User: The target is a bacterial DUF1937 domain-containing protein: MESITLGGVTVVMANRTYVYVAGPYMGQKRLHDFRDYEEIDRNISRAREAAAFLANSNVPYFCPHLNSAHFEVITPNVKPEYWYQMDIELLKPASAILLLGGWEDSKGTLKEIEVARELHIPVFYPEERDELVEWWKEGFF
The starting binder is an antibody Fv: VH: EVQLVESGGVLVKPGGSLKLSCAASGFTFGNYRMSWVRQTPEKRLEWVATIKQDGSGKYYTDDVKGRFTVSRDNARNNLFLQMSHLRSEDTGIYYCSRFYIATSQLFWGRGTTLTVSS VL: DIQMTQSPTSLSVSVGETVTITCRISENSYDRLAWYQQKEGKSPQLLVYAYDYLEDGVPSRFSGSGSGTQYSLKINSLQSEDFGNYYCQHHKRYLVTFGGGTKVEIK

Here is the predicted structure of the unmutated complex.
């Protein structure tokens, strides 16, 4: 187990938990008062591709999109706040967050980034996923 | 305590060659991406090269590409910079730097001074 | 190529004054922005990373701020030990870019 000193404080390295995958889920527009379920499915597919990338790299992950994919149609009385609060509790123990494309326009993802920054959880942007795997396999900080 | 100690900087004539070394201690050297950064006489900082943890990827600023080679010996905790076809604009203090990917932080060595002059 | 413009190039100030140094980047840095202090004859030392995280042991009179393409380092009530050179730094993948530096010296 490696220890390092940051700003005069010695830190003992702990085992990593998992990578939290975050990105847009709901579409940015509505068509004829309907949710854009094609956009929702594209967002779930993007999240699945990222989760598969992590799994193929032997990096543990949690991906909310895959945990509750399309649940908005089968749990119609569950409010968005339920999912957000559950996901935040699962973000807190994560070792890093991996952002998906479109994260800039997702209010939920921006709130997750705020939580990650408050807890000093590393944030990896979509183009940085190879660097995340490099970091996961080579160092445990 | 983390230490990075560079050596090998000397006065060299233009067109010459030189190898810089950096001895690392106080951390698991093979876990970190390492970089060379130089400081010009005008006090500008210029990134020179980066090498991946296992040595599989090497990256250079454009004006040293083809002339400089970065390498590492993880068994002995050493980072190297092999330089050839040296020019006067290569003059400066060369820092060995540890790069932490998750935060983009650099930890700097003590520096070694290279002077390229006729 | 990423361009970084740091201003001012130099400052002549008195102890107790507030200093602001600005770093502009030609593209969105996505919080990949650090600030370093270099005292005469010494190596650069980390002050701020992730644009506004203060490194442990750095006095609270230092603070970072900014977003997107513009970032600042602020020194409230500058002390005599704060004179020296300051640099911003950004990275993208394996490429590291530095600002041109700011010399802060006694008036």
Where do they meet?

Model: The site spans the target's helical R117, E131, E134, W135, K137 and E138, and loop residues including H120, P122 to Y125, E127 and E128. Binder residues are marked VH or VL and numbered sequentially along each chain; unmarked residues are the target's. All structures and binding outcomes here are computed predictions, not measurements.

User: The first step makes VH N to Y at position 31 and VL R to N at position 32. The asparagine hydrogen-bonds to E138's backbone; the arginine engages V123, Y125 and E128. How is binding affected?

Model: Predicted binding is impaired, so the start remains the incumbent, the best design so far. VH Y31 only rests against E138, VL N32 has no steady contact, and the pose shifts. Lost polar bonds may be responsible, but the substitutions cannot be separated.

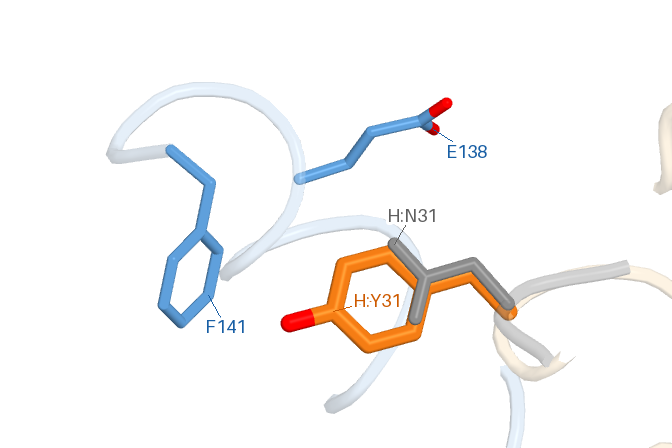
VH N to Y at position 31 near E138 and F141, with the old binder laid onto the new pose (old side chain gray, new orange, target blue). Only one of the repeated predictions is pictured each time, with dashes for its possible hydrogen bonds; the text goes by what most predictions agree on, which may be fewer bonds.

User: Take VH Y to R at position 32, where the tyrosine has no steady contact. Is the complex more or less stable?

Model: More stable in the prediction, making this the incumbent. The arginine forms a salt bridge with E138 and hydrogen-bonds to its backbone, while VH R33 gains a backbone bond to E138. A long, positive side chain probably suits this acidic helix.

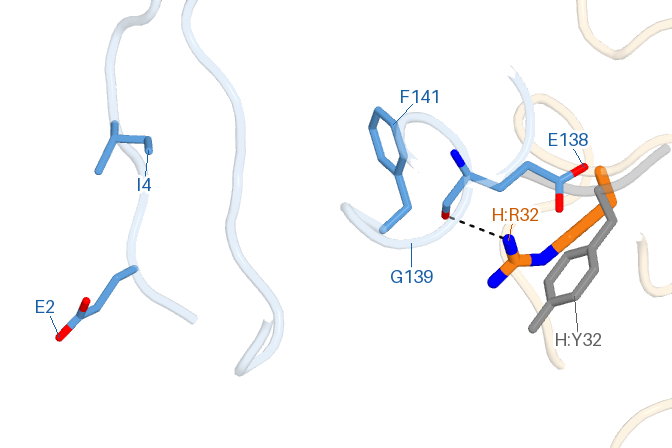
VH Y to R at position 32, with E138, G139 and F141.

User: Next come VH Q to S at position 53, VH S to G at 104 and VL Y to I at 51. The glutamine hydrogen-bonds to E134 and E138, the serine has no steady contact, and the tyrosine lies against R117. Does the binder stick better?

Model: Yes, predicted binding improves, and all three carry forward. VH S53 bonds to E134 through its backbone, VH G104 makes no steady contact, and VL I51 only grazes R117. VH N31 gains a bond to E138's backbone, though other bonds disappear. The contacts do not clearly explain the gain.

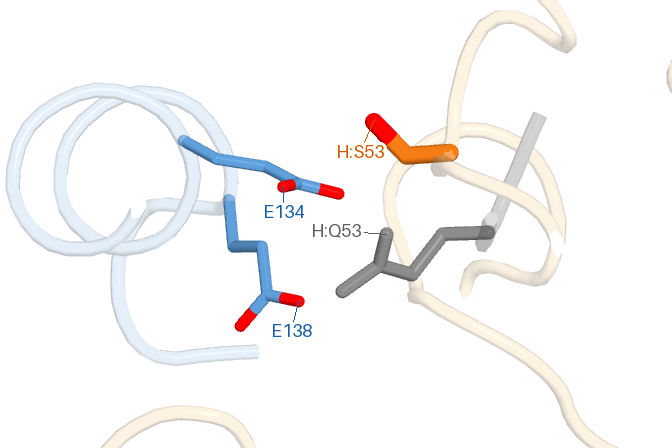
VH Q to S at position 53, with E134 and E138.

User: Consider VH N to Y at position 31, VH K to H at 52 and VL Y to E at 53. The old residues touch E138, E134, and R117 with H120, respectively. Would the binder hold more firmly?

Model: No, it is predicted to hold far less firmly. VH Y31 moves to F141, VH H52 still meets E134, and VL E53 bonds to H120 but leaves R117. VL D31 also loses its salt bridge to R117, so weakened contact there may contribute.

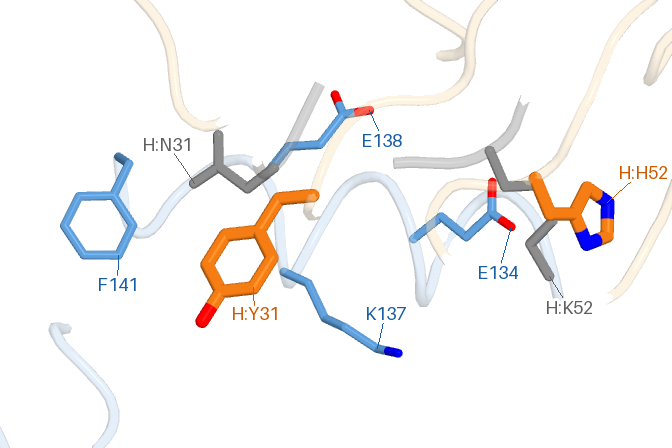
VH N to Y at position 31 and K to H at 52, with E134, K137, E138 and F141.

User: Does VH T to N at position 28, where threonine grazes F141, raise, lower or preserve binding?

Model: It preserves predicted binding, and the incumbent stays. Asparagine merely brushes F140 and F141, suggesting a peripheral position.

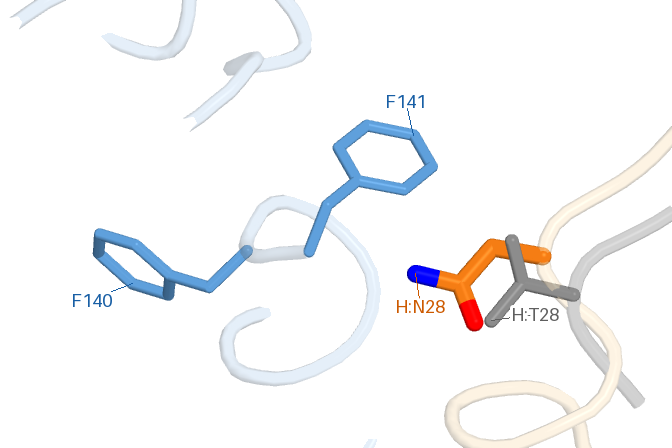
VH T to N at position 28, with F140 and F141.

User: In VH, take R to N at position 32 and S to R at 53. These residues bond to E138 and E134, respectively. Do you expect a looser hold?

Model: Yes, the modelled hold loosens. VH N32 only skims E138 and F141, while VH R53 lies against K137, another positive residue. Both the missing salt bridge and charge repulsion are plausible causes.

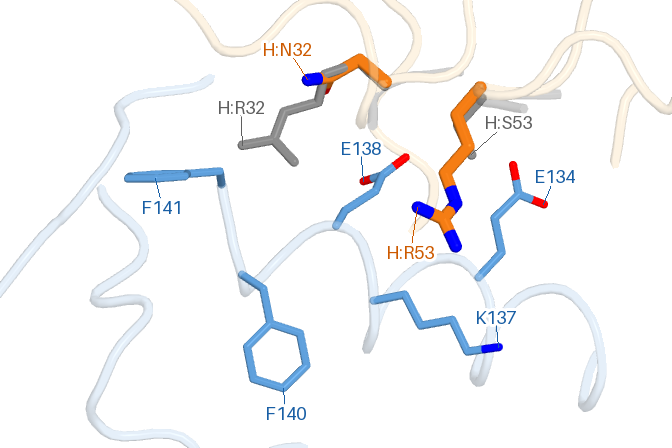
VH R to N at position 32 and S to R at 53, with E134, K137 and E138.

User: How would you characterise VH N to S at position 31, with VL I to G at 51 and VL Y to G at 53? The asparagine bonds to E138, the isoleucine grazes R117, and the tyrosine touches R117 and H120.

Model: Predicted binding is greatly impaired. The serine brushes E138 and F140, neither glycine keeps a steady contact, and VL A50 loses its backbone bond to R117. Two glycines may leave that VL loop too flexible, though no substitution is isolated.

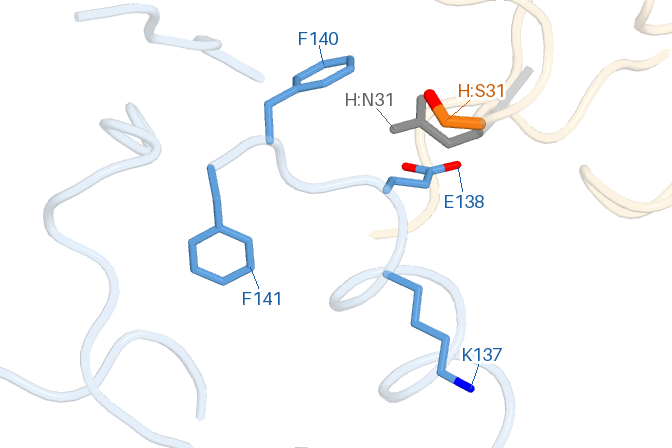
VH N to S at position 31, with E138 and F140.

User: What happens to stability with VH T to I at position 103 and VL Y to K at 30? The threonine has no steady contact; the tyrosine nestles against W103 and Y125.

Model: The computed complex is less stable. The isoleucine has no steady contact either. The lysine keeps Y125 and gains a salt bridge to E127 but leaves W103, and some VH contacts vanish. The new charge pair may not repay the lost aromatic packing.

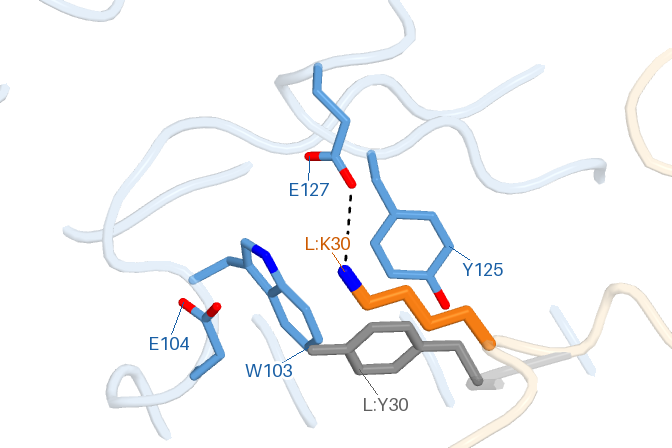
VL Y to K at position 30, with W103, Y125 and E127.

User: Does VH N to G at position 31, replacing the residue bonded to E138's backbone, help the binder stick?

Model: No, predicted binding stays roughly level, and the incumbent stands. Glycine just brushes E138 and F141. That bond appears dispensable, hinting that the earlier losses involving this position owe more to the accompanying substitutions.

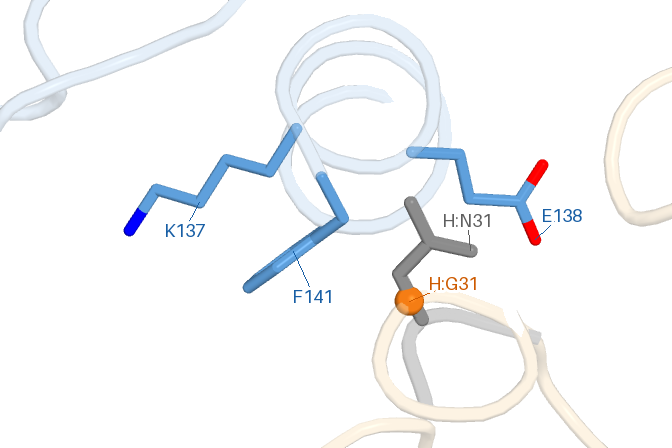
VH N to G at position 31, with E138 and F141.

User: Take VL R to I at position 32. The arginine bonds to V123's backbone, lies against Y125 and pairs with E128. Would the hold be firmer?

Model: No, far less firm in the model. Isoleucine makes no steady contact, and VL A50, D52 and Y53 each lose an interaction with R117. The arginine probably anchors the surrounding loops, with a reach and charge that both isoleucine and asparagine lack.

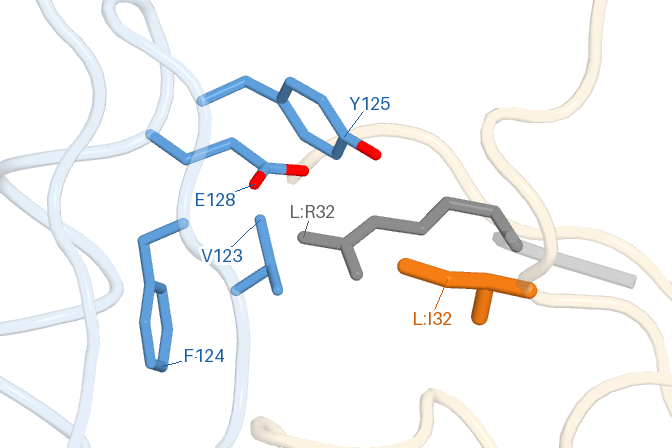
VL R to I at position 32, with V123, Y125 and E128.

User: Which way does VL E to S at position 55 move binding? The glutamate has no steady contact.

Model: Predicted binding is preserved, leaving the incumbent in place. Serine makes no steady contact either, so the position probably lies outside the interface.

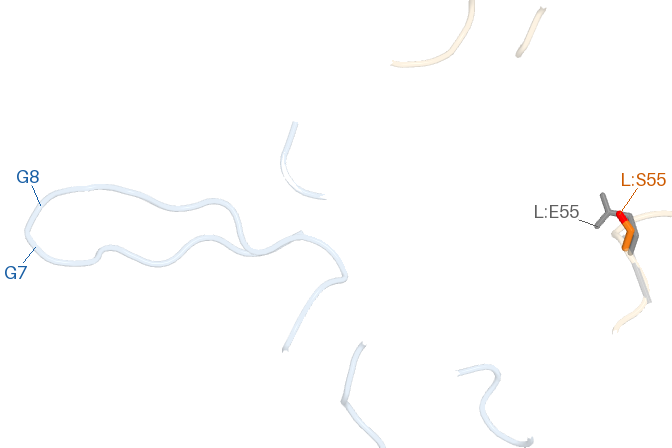
VL E to S at position 55, with G7 and G8.

User: The backbone of VL A50 bonds to R117. Would A to E at position 50 loosen the hold?

Model: No, the predicted hold is about the same, and alanine stays. Glutamate keeps the bond without adding a salt bridge, so the backbone seems to do the work.

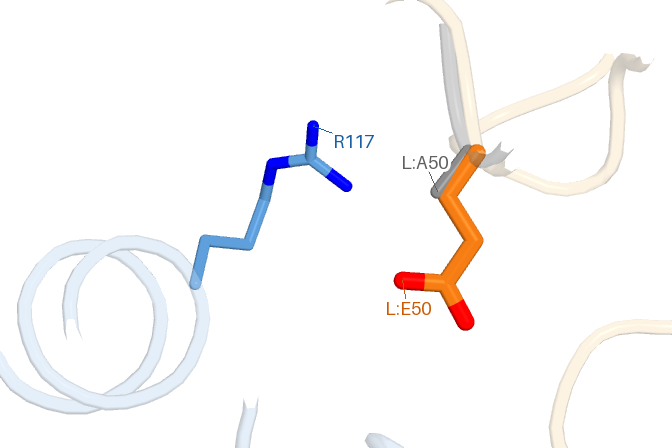
VL A to E at position 50, with R117.

User: In VL, what is the outcome of H to G at position 91 and Y to W at 94? The histidine has no steady contact; the tyrosine rests on E131.

Model: Predicted binding improves, giving a new incumbent. Glycine makes no steady contact and tryptophan only grazes E131. However, VH R33 gains a salt bridge to E131 and contact with E134, and VH N31 bonds to F140's backbone. The benefit may be indirect, and neither substitution can be credited alone.

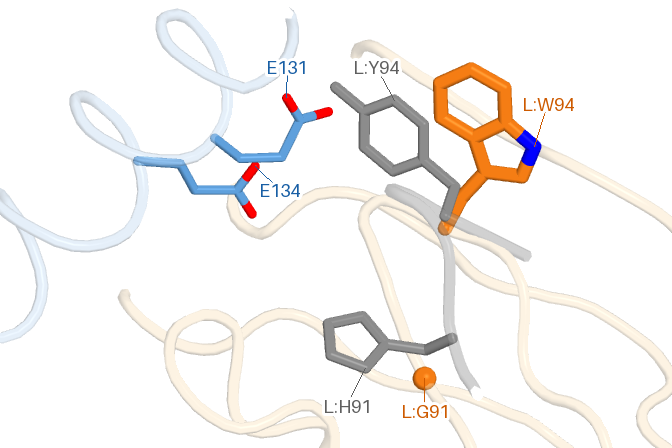
VL H to G at position 91 and Y to W at 94, with E131 and E134.

User: In VH, take R to Y at position 32, R to K at 33 and I to L at 101. The arginines pair with E138 and with E131 and E134, respectively; isoleucine contacts F124, E131, E134 and W135. More stable or less?

Model: Much less stable, as modelled. Tyrosine only skims G139, lysine pairs with E134 alone, and leucine loses F124. VH K52 and S53 also lose interactions with E134. The grip on the acidic helix probably suffers, consistent with the earlier gain from VH R32.

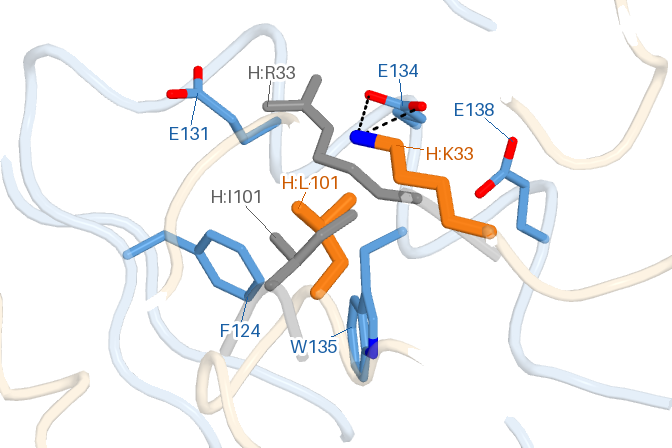
VH R to K at position 33 and I to L at 101, with F124, E131, E134 and W135.

User: Does binding improve with VH N to L at position 31 and VL Y to N at 53? The asparagine touches E138 and F140; the tyrosine, R117 and H120.

Model: No, predicted binding stays about where it is, as does the incumbent. Leucine rests on K137, asparagine brushes H120, and VL A50 loses its bond to R117. The tyrosine therefore seems replaceable here, so its removal may not explain the earlier large losses.

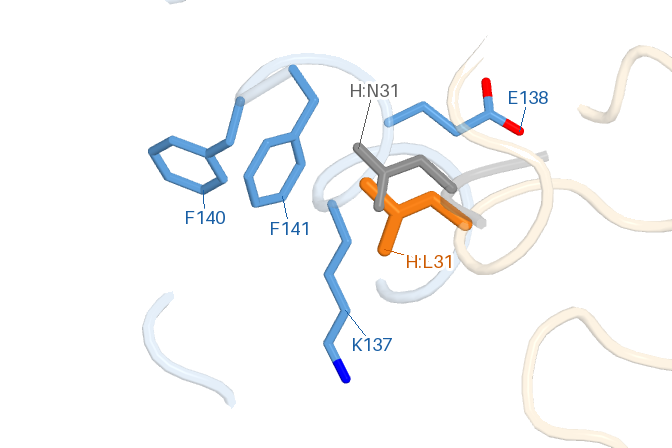
VH N to L at position 31, with K137, E138 and F140.

User: Consider VH I to R at position 101 and VL D to Q at 52. The isoleucine sits among F124, E131, E134 and W135; the aspartate pairs with R117. Would the hold be firmer?

Model: No, it is predicted to be far weaker, and the pose is too uncertain to read contacts from. Crowding a charge against aromatic residues or removing R117's partner could each be responsible.

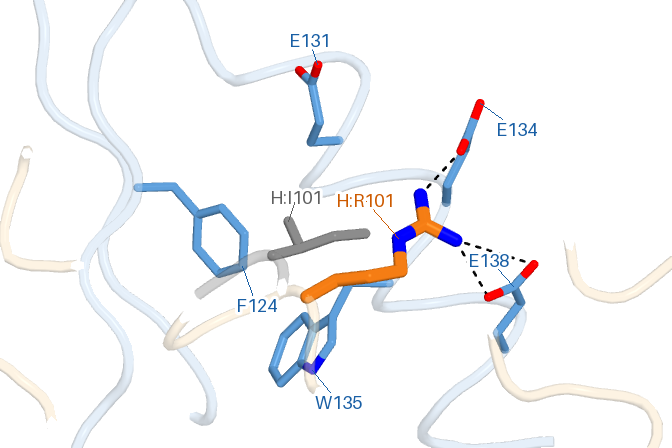
VH I to R at position 101, with F124, E131, E134 and W135.

User: Which design is best overall?

Model: The incumbent from step 13, with a confidently modelled interface and far better predicted binding than the start. It carries VH R32, S53 and G104, and VL I51, G91 and W94.
Its sequence is: VH: EVQLVESGGVLVKPGGSLKLSCAASGFTFGNRRMSWVRQTPEKRLEWVATIKSDGSGKYYTDDVKGRFTVSRDNARNNLFLQMSHLRSEDTGIYYCSRFYIATGQLFWGRGTTLTVSS VL: DIQMTQSPTSLSVSVGETVTITCRISENSYDRLAWYQQKEGKSPQLLVYAIDYLEDGVPSRFSGSGSGTQYSLKINSLQSEDFGNYYCQHGKRWLVTFGGGTKVEIK

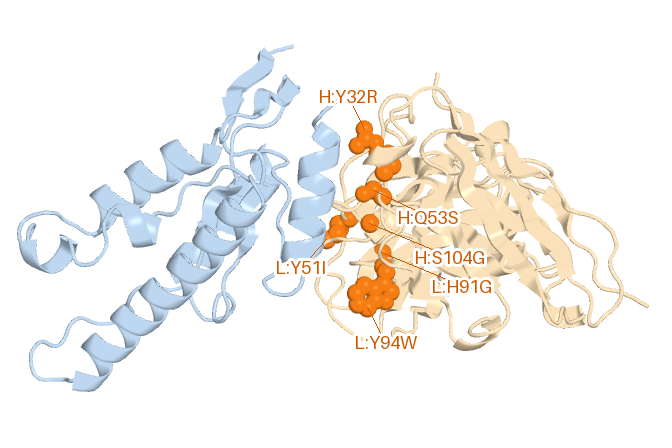
The whole final complex, target pale blue and binder pale orange, with side chains that differ from the start as orange spheres.

User: What does this target want from a binder?

Model: The predictions favor long, positive side chains facing its glutamates. The clearest cases, each tested alone, are VH R32 at E138 and VL R32 at E128 and V123's backbone. VH R33, VL K92 and VL R93 add salt bridges across E127, E128, E131 and E134.

With less direct evidence, they favor nonpolar VH I101 and A102 against F124 and W135, small polar VH S53 at E134, aromatic VL Y30 against W103 and Y125, and acidic VL D31 and D52 around R117. VH positions 28 and 31 and VL positions 50 and 55 tolerate some change.

Above all, they argue against replacing either R32. Combined substitutions also caution against positive charge beside K137, arginine at VH position 101, and glycines at both VL positions 51 and 53.